Walking a nanobody across a dehydratase surface, one change at a time

The target is a putative pterin-4-alpha-carbinolamine dehydratase from Limnohabitans sp. 103DPR2.

Target sequence: MTLERLDPDQIEACMKNLHQWQHAVSESCITKEWRFANFKTAIAMLVKVSELAEQHNHHPEMVSAYTTVRIKLWTHDVQGLSTKDFELAQAIDNLVAQVF

Starting nanobody, the first working design, numbered straight along the chain: EVQLVESGGGLVQPGGSLRLSCAASDYISSFNKMGWYRQAPGKGREFVAAIDSGGSTDYADSVKGRFTISRDNSKNTVYLQMNSLRAEDTAVYYCAALRTTPSWRWYWGQGTQVTVSS

Predicted structure:
Amino acid sequence: MTLERLDPDQIEACMKNLHQWQHAVSESCITKEWRFANFKTAIAMLVKVSELAEQHNHHPEMVSAYTTVRIKLWTHDVQGLSTKDFELAQAIDNLVAQVF
Amino acid sequence: EVQLVESGGGLVQPGGSLRLSCAASDYISSFNKMGWYRQAPGKGREFVAAIDSGGSTDYADSVKGRFTISRDNSKNTVYLQMNSLRAEDTAVYYCAALRTTPSWRWYWGQGTQVTVSS
Repeated sequence: MTLERLDPDQIEACMKNLHQWQHAVSESCITKEWRFANFKTAIAMLVKVSELAEQHNHHPEMVSAYTTVRIKLWTHDVQGLSTKDFELAQAIDNLVAQVF
Repeated sequence: EVQLVESGGGLVQPGGSLRLSCAASDYISSFNKMGWYRQAPGKGREFVAAIDSGGSTDYADSVKGRFTISRDNSKNTVYLQMNSLRAEDTAVYYCAALRTTPSWRWYWGQGTQVTVSS
């Protein structure tokens, strides 16, 4: 299966099937931010996201600021977005919904 | 593997009509979105029309009012009714589908040629 860079309209279609993520067009990435009840919970989320990243063989940029976590996804090999970004984004959303 | 097969392309005069069909090898209800893209010689691929699993449709501005997308789940087929055809509609038309379960993937047909010429 060949990894392809998504066209703008493909990205739009993918975004409609993904909730509360933002498409940062100028950076060719998708981003989302969460705020947790406390620092320990925010760190626990990051640890579980790291496990998902390893399972998907796709690794996000992750930023932790106290109770806030920001995640940025993009695919270096295509210099933009691919379905791998959306796959992991959905998996992260499912993780948060099920565990937190 | 999912296959999408387009048909219905051809040569037509300006102002004429064509109906494109895209037959899927899997239930079309399993796709989050299905639609049509087109590519004219020397140009990039551009969006034409789409229909999602709930039946909502979307169209490029250049085709609004002239093209209608529809689907028939019992025939596993998506249609593009193209009316009032113009020379600038000349392109290879590709069926495309997005599925997000079990994994996110775009599927593409091989394309069908539409030529609008006097």

Structures and outcomes alike are computed here: each result is a predicted shift in binding, not one observed at the bench, and whether any of these designs really binds is unknown.

The first candidate carries T100A, in CDR3. The entry for T100A lists its predicted effect on binding as strongly unfavorable, so the working design stays as it is. In that design, the binder's T100 packs against N17, on a helix of the target. With alanine, the model no longer settles on a trustworthy placement, so there are no new contacts to read. Alanine is smaller than threonine, and the lost bulk may leave N17 poorly covered.

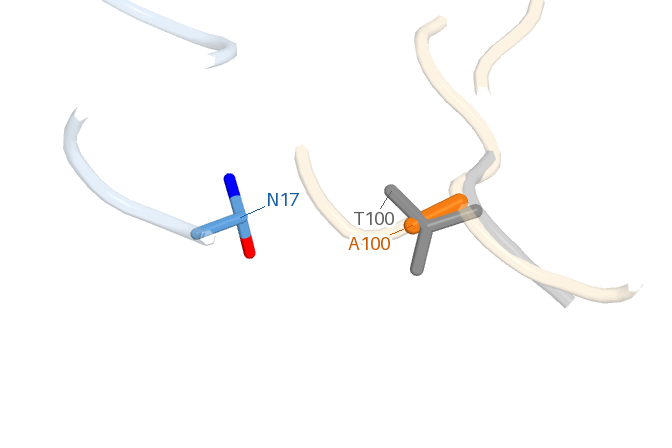
T100A modelled on the earlier pose, with the old side chain in gray, the new one in orange and target residue N17 in blue. Each close-up shows one of several predicted models, with close polar atoms joined by dashes; only those that persist from model to model count as bonds in the text.

Next comes W104F, also in CDR3. Computed for W104F: much weaker binding to the target. The change is dropped. W104 is the binder's broadest contact, lying against the target's C14, N17, L18, F86, E87 and Q90, while its backbone hydrogen-bonds to E87. The phenylalanine version has no reliable pose. Phenylalanine is aromatic too, but smaller, and probably fills this site less well.

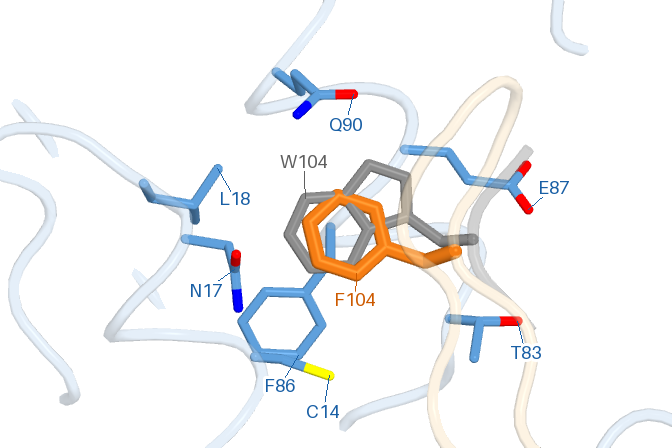
W104F, shown with target residues C14, N17, L18, T83, F86, E87 and Q90.

The third candidate has D52F, in CDR2. For the D52F variant, binding to the target probably deteriorates badly, and D52 is kept. This aspartate makes no steady contact with the target in the working design, and the phenylalanine variant gives no dependable pose. The contacts therefore don't explain the result. What is certain is only that a small charged side chain has been swapped for a large greasy one.

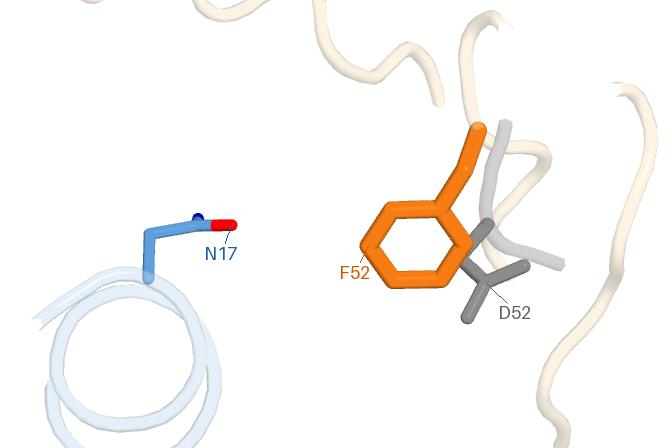
D52F, shown with target residue N17.

K33W changes a CDR1 residue. Assessed against the working design, the K33W candidate is predicted to outperform it, and the change is carried forward. The old K33 packs on the target's A13 but sits close to K16, another positive charge. W33 still packs on A13, without that clash of like charges, which plausibly helps. Elsewhere, the binder's Y37 trades its packing on D9 for packing and a hydrogen bond with D7, and its R45 gains a salt bridge with E4.

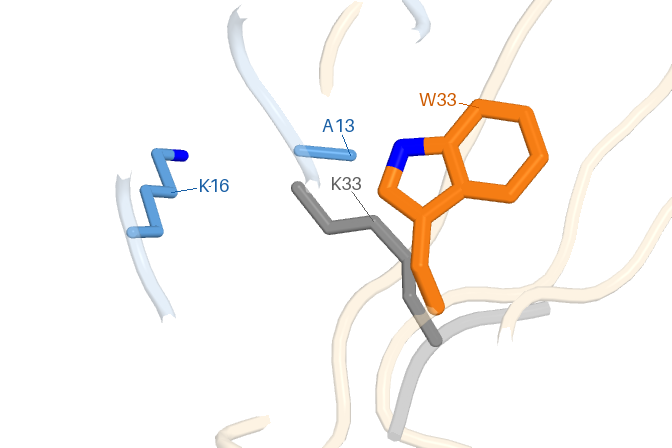
K33W, shown with target residues A13 and K16.

W104F now returns, this time on the design that carries W33. Note that W104F is again expected to weaken the complex severely, so W104 stays. Here the pose can be read. F104 still touches all six residues that W104 packs on, and the neighboring S103 gains contact with E87. What disappears is the backbone hydrogen bond to E87 and another hydrogen bond to Q90. Those losses, along with the smaller ring, are a likely reason.

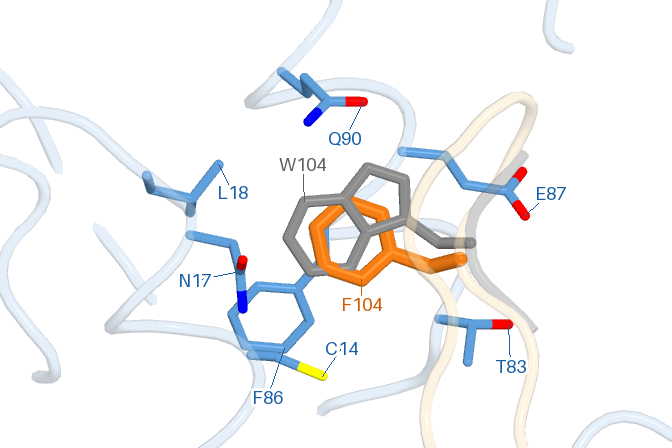
W104F on the design with W33, shown with target residues C14, N17, L18, T83, F86, E87 and Q90.

At position 100 in CDR3, the next candidate tries T100V. It is T100V whose predicted consequences are reported here: binding holds, at about the same level. With no gain to bank, the working design keeps T100. Both side chains pack on the target's N17. Valine is close to threonine in size but has no hydroxyl, which suggests that the bulk matters more here than the polar group.

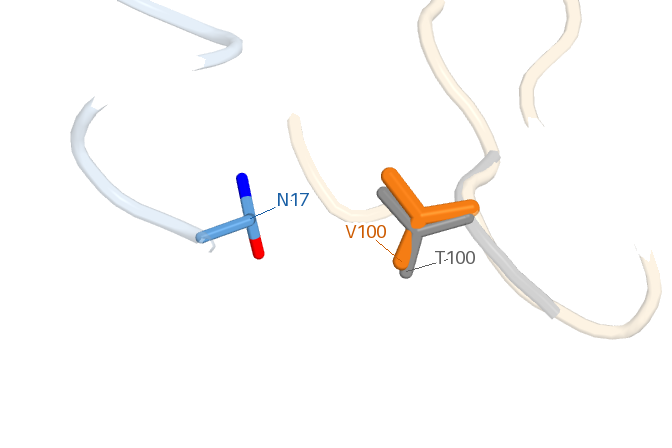
T100V, shown with target residue N17.

N32T is a change in CDR1. The entry for N32T lists its predicted effect on binding as unfavorable, and N32 is retained. The asparagine both packs on the target's N17 and hydrogen-bonds to it. T32 keeps the packing but loses the hydrogen bond, and the backbone bond from the binder's W104 to E87 goes as well. Losing two polar contacts probably accounts for the setback.

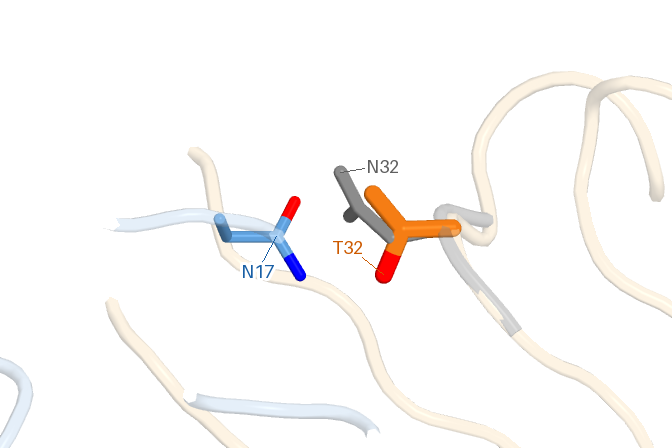
N32T, shown with target residue N17.

W106H moves to the far end of CDR3. Computed for W106H: much weaker binding to the target. The change is not kept. W106 packs on the target's Q10, A13 and C14, all on one helix. With histidine, the model can't place the complex with confidence. Histidine is a smaller and more polar ring, probably a poor exchange for tryptophan against A13 and C14.

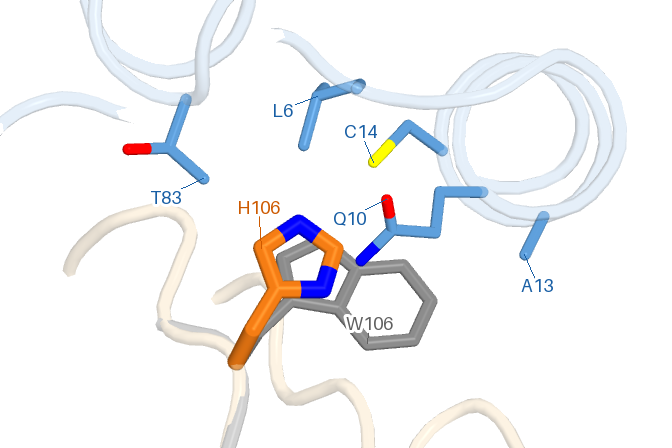
W106H modelled on the earlier pose, shown with target residues L6, Q10, A13, C14 and T83.

The same position is then given tyrosine, as W106Y. For the W106Y variant, binding to the target probably deteriorates by a large margin, and W106 remains. Again the contacts with Q10, A13 and C14 are replaced by no settled arrangement. Tyrosine is a fair-sized aromatic, so a lack of ring can't be the problem; its hydroxyl may be unwelcome in this spot.

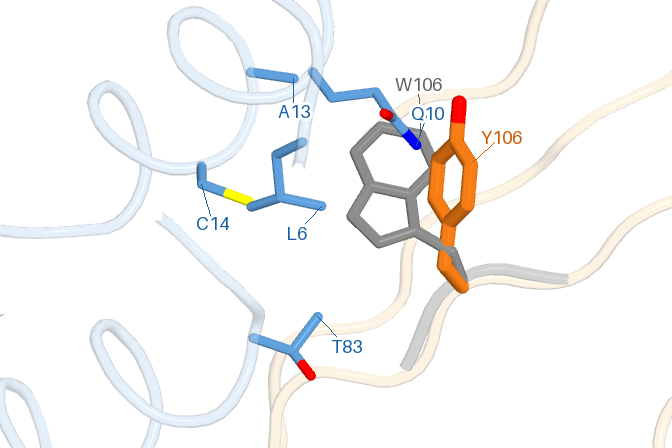
W106Y modelled on the earlier pose, shown with target residues L6, Q10, A13, C14 and T83.

One candidate combines two changes, N32T/W104V, in CDR1 and CDR3. Assessed together, they are predicted to leave the binder far behind the working design, and neither is adopted. N32 gives up its hydrogen bond and packing on the target's N17, W104 its broad contact and its bonds to E87 and Q90, and no firm pose replaces them. N32T alone was predicted to be worse, though less severely. Valine is much smaller than tryptophan and not aromatic, so it may add to the damage, but W104V was never tried alone.

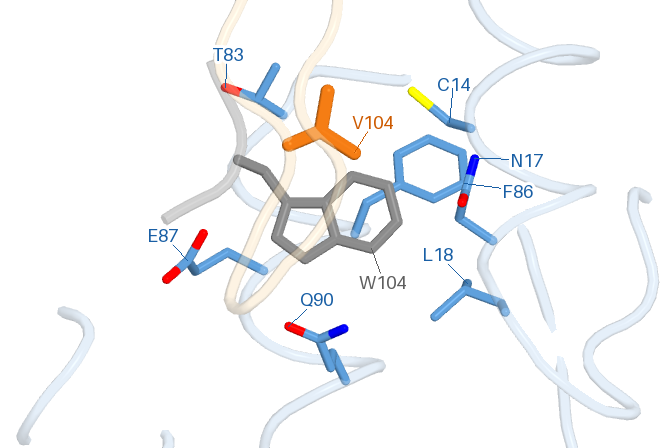
N32T/W104V modelled on the earlier pose, showing position 104 with target residues C14, N17, L18, T83, F86, E87 and Q90.

T100S brings position 100 back. Note that T100S is expected to weaken the complex with the target, and T100 is kept. Serine has the hydroxyl of threonine but not its methyl group, and the packing on the target's N17 is no longer steady. Set beside valine, which holds level, this suggests again that bulk counts for more than the hydroxyl.

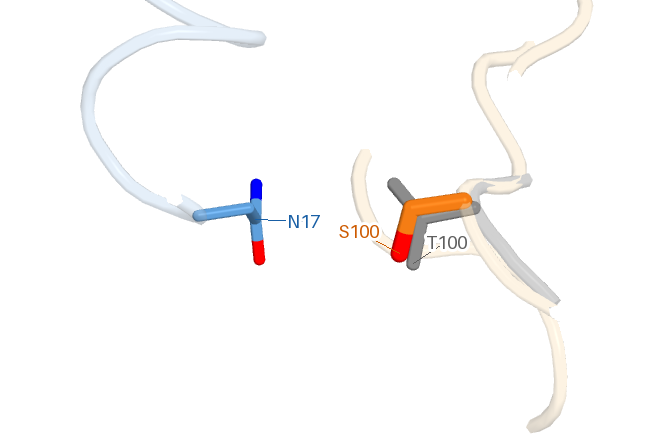
T100S, shown with target residue N17.

T100R tests the opposite extreme of size. It is T100R whose predicted consequences are reported here: binding worsens sharply, and the change is discarded. T100's packing on the target's N17 gives way to a pose too uncertain to interpret. Arginine is long and positively charged, and probably too large for a place that suits threonine or valine.

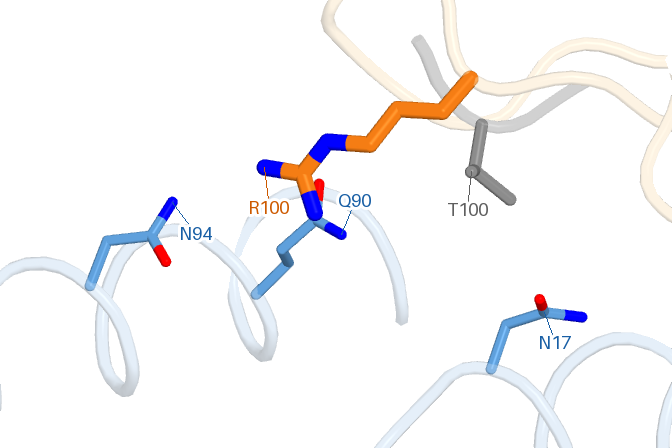
T100R modelled on the earlier pose, shown with target residues N17, Q90 and N94.

W104Y gives the large CDR3 contact another aromatic. The entry for W104Y lists its predicted effect on binding as strongly unfavorable, so W104 stays. The tryptophan's packing from C14 to Q90, and its hydrogen bonds to E87 and Q90, have no confident counterpart in the variant. Tyrosine can form hydrogen bonds, so the likelier shortfall is its size, as with phenylalanine.

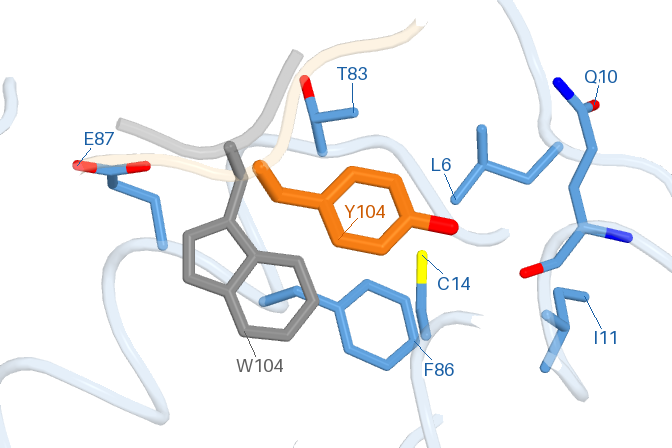
W104Y modelled on the earlier pose, shown with target residues L6, Q10, I11, C14, T83, F86 and E87.

W106N removes the ring at position 106 altogether. Computed for W106N: much weaker binding to the target. W106 is retained. Its packing on the target's Q10, A13 and C14 is lost to an unresolved pose. Asparagine is small and polar, with little to offer a surface that had been covered by a large aromatic.

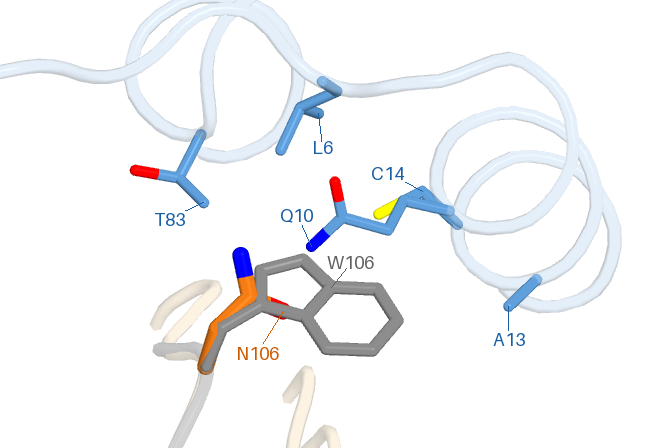
W106N modelled on the earlier pose, shown with target residues L6, Q10, A13, C14 and T83.

L98I is the subtlest change, in CDR3. For the L98I variant, binding to the target probably deteriorates badly, and L98 is kept. L98 packs on the target's A13 and C14, while the variant has no pose worth trusting. The two side chains are equally greasy and equal in size, differing only in where they branch. Shape may therefore matter, though the contacts can't confirm it.

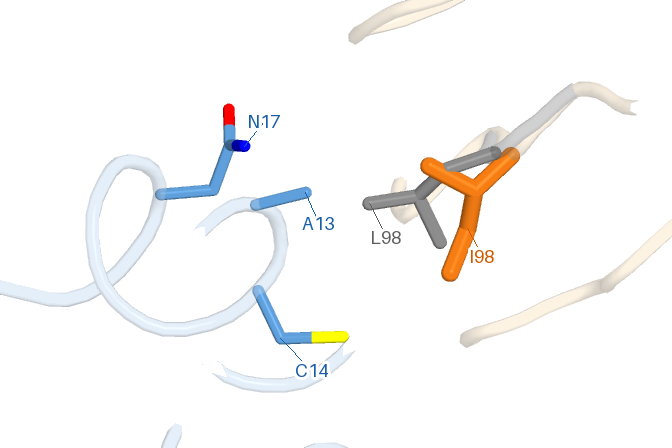
L98I modelled on the earlier pose, shown with target residues A13, C14 and N17.

N32Q/D58N pairs a CDR1 change with one in CDR2. Assessed as a pair, they are predicted to outperform the working design, and both are carried forward. Q32 still packs on the target's N17 but loses the hydrogen bond. D58 had sat near two target residues of its own charge, D9 and E12; N58 stays near them, only lightly in contact, and is neutral. Easing that repulsion is a plausible benefit, even with the binder's R45 losing its salt bridge to E4. The changes were not tested apart, so neither can claim the gain.

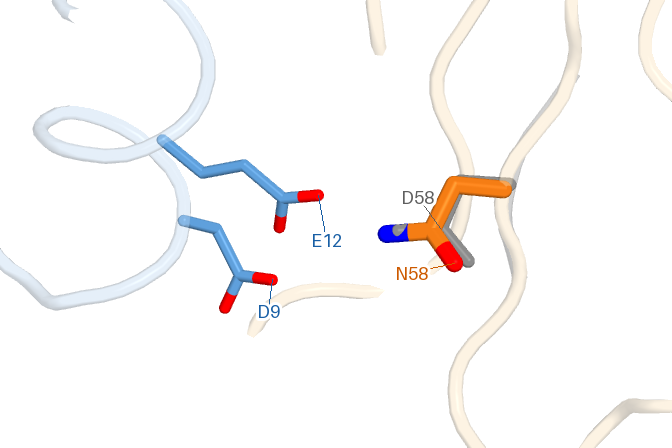
The D58N half of N32Q/D58N, shown with target residues D9 and E12.

The last candidate is W106F, made on the design with Q32 and N58. Note that W106F is expected to strengthen the complex with the target, and it is adopted. W106 had packed on Q10, A13 and C14; F106 keeps Q10 and C14, leaves A13, and adds L6 and T83. Phenylalanine is aromatic without any polar group, which may be why it does well where tyrosine, histidine and asparagine do not, although those three were tried before Q32 and N58 were in place.

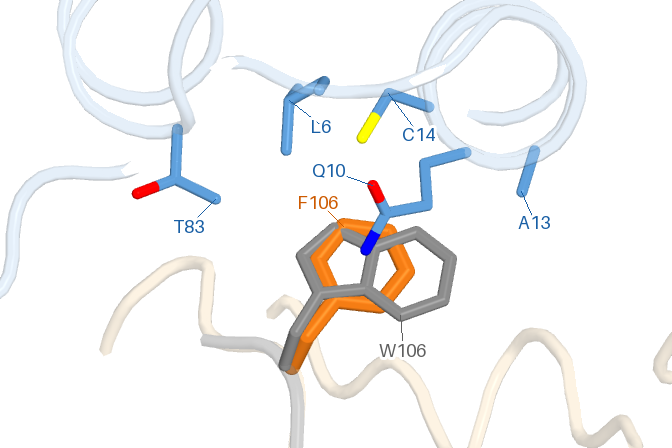
W106F, shown with target residues L6, Q10, A13, C14 and T83.

This last working design is the overall best, predicted to bind far better than the starting nanobody. It carries N32Q, K33W, D58N and W106F.

Final design: EVQLVESGGGLVQPGGSLRLSCAASDYISSFQWMGWYRQAPGKGREFVAAIDSGGSTNYADSVKGRFTISRDNSKNTVYLQMNSLRAEDTAVYYCAALRTTPSWRFYWGQGTQVTVSS

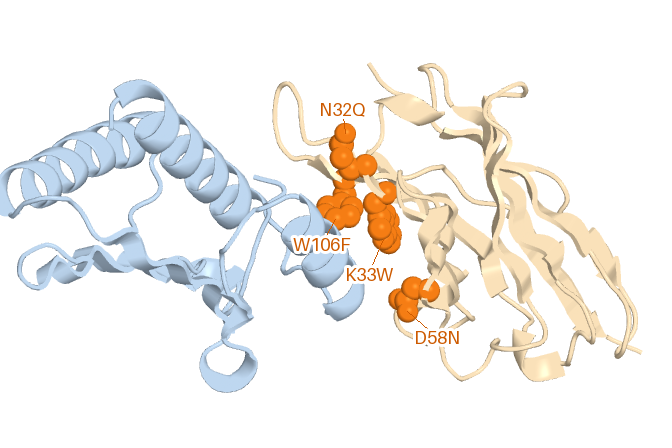
The whole final complex, with the target in pale blue, the binder in pale orange and the side chains that differ from the start as orange spheres.

What does this target want from a binder? The predictions favor a CDR3 that lays greasy and aromatic side chains along the target's helices. Position 104 carries the widest contact and calls for tryptophan; phenylalanine and tyrosine both fall well short. Position 106 favors a ring without polar groups: phenylalanine is best, tryptophan is workable, and tyrosine, histidine and asparagine are to be avoided. Position 98 favors leucine, even over isoleucine. Position 100, against N17, wants a side chain of middling size, threonine or valine, rather than alanine, serine or arginine.

Charge is the other theme. Near the target's K16, tryptophan at 33 is favored over lysine. Near D9 and E12, a neutral asparagine at 58 looks better than aspartate, and in the final model it hydrogen-bonds to D9, but its gain came jointly with glutamine at 32. At 32, threonine is disfavored, while glutamine is supported only as part of that pair. The framework's R45 suits the acidic loop, pairing with E4 in the final model. D52 is best left alone: there it forms a salt bridge with K16, and phenylalanine in its place was predicted to be far worse.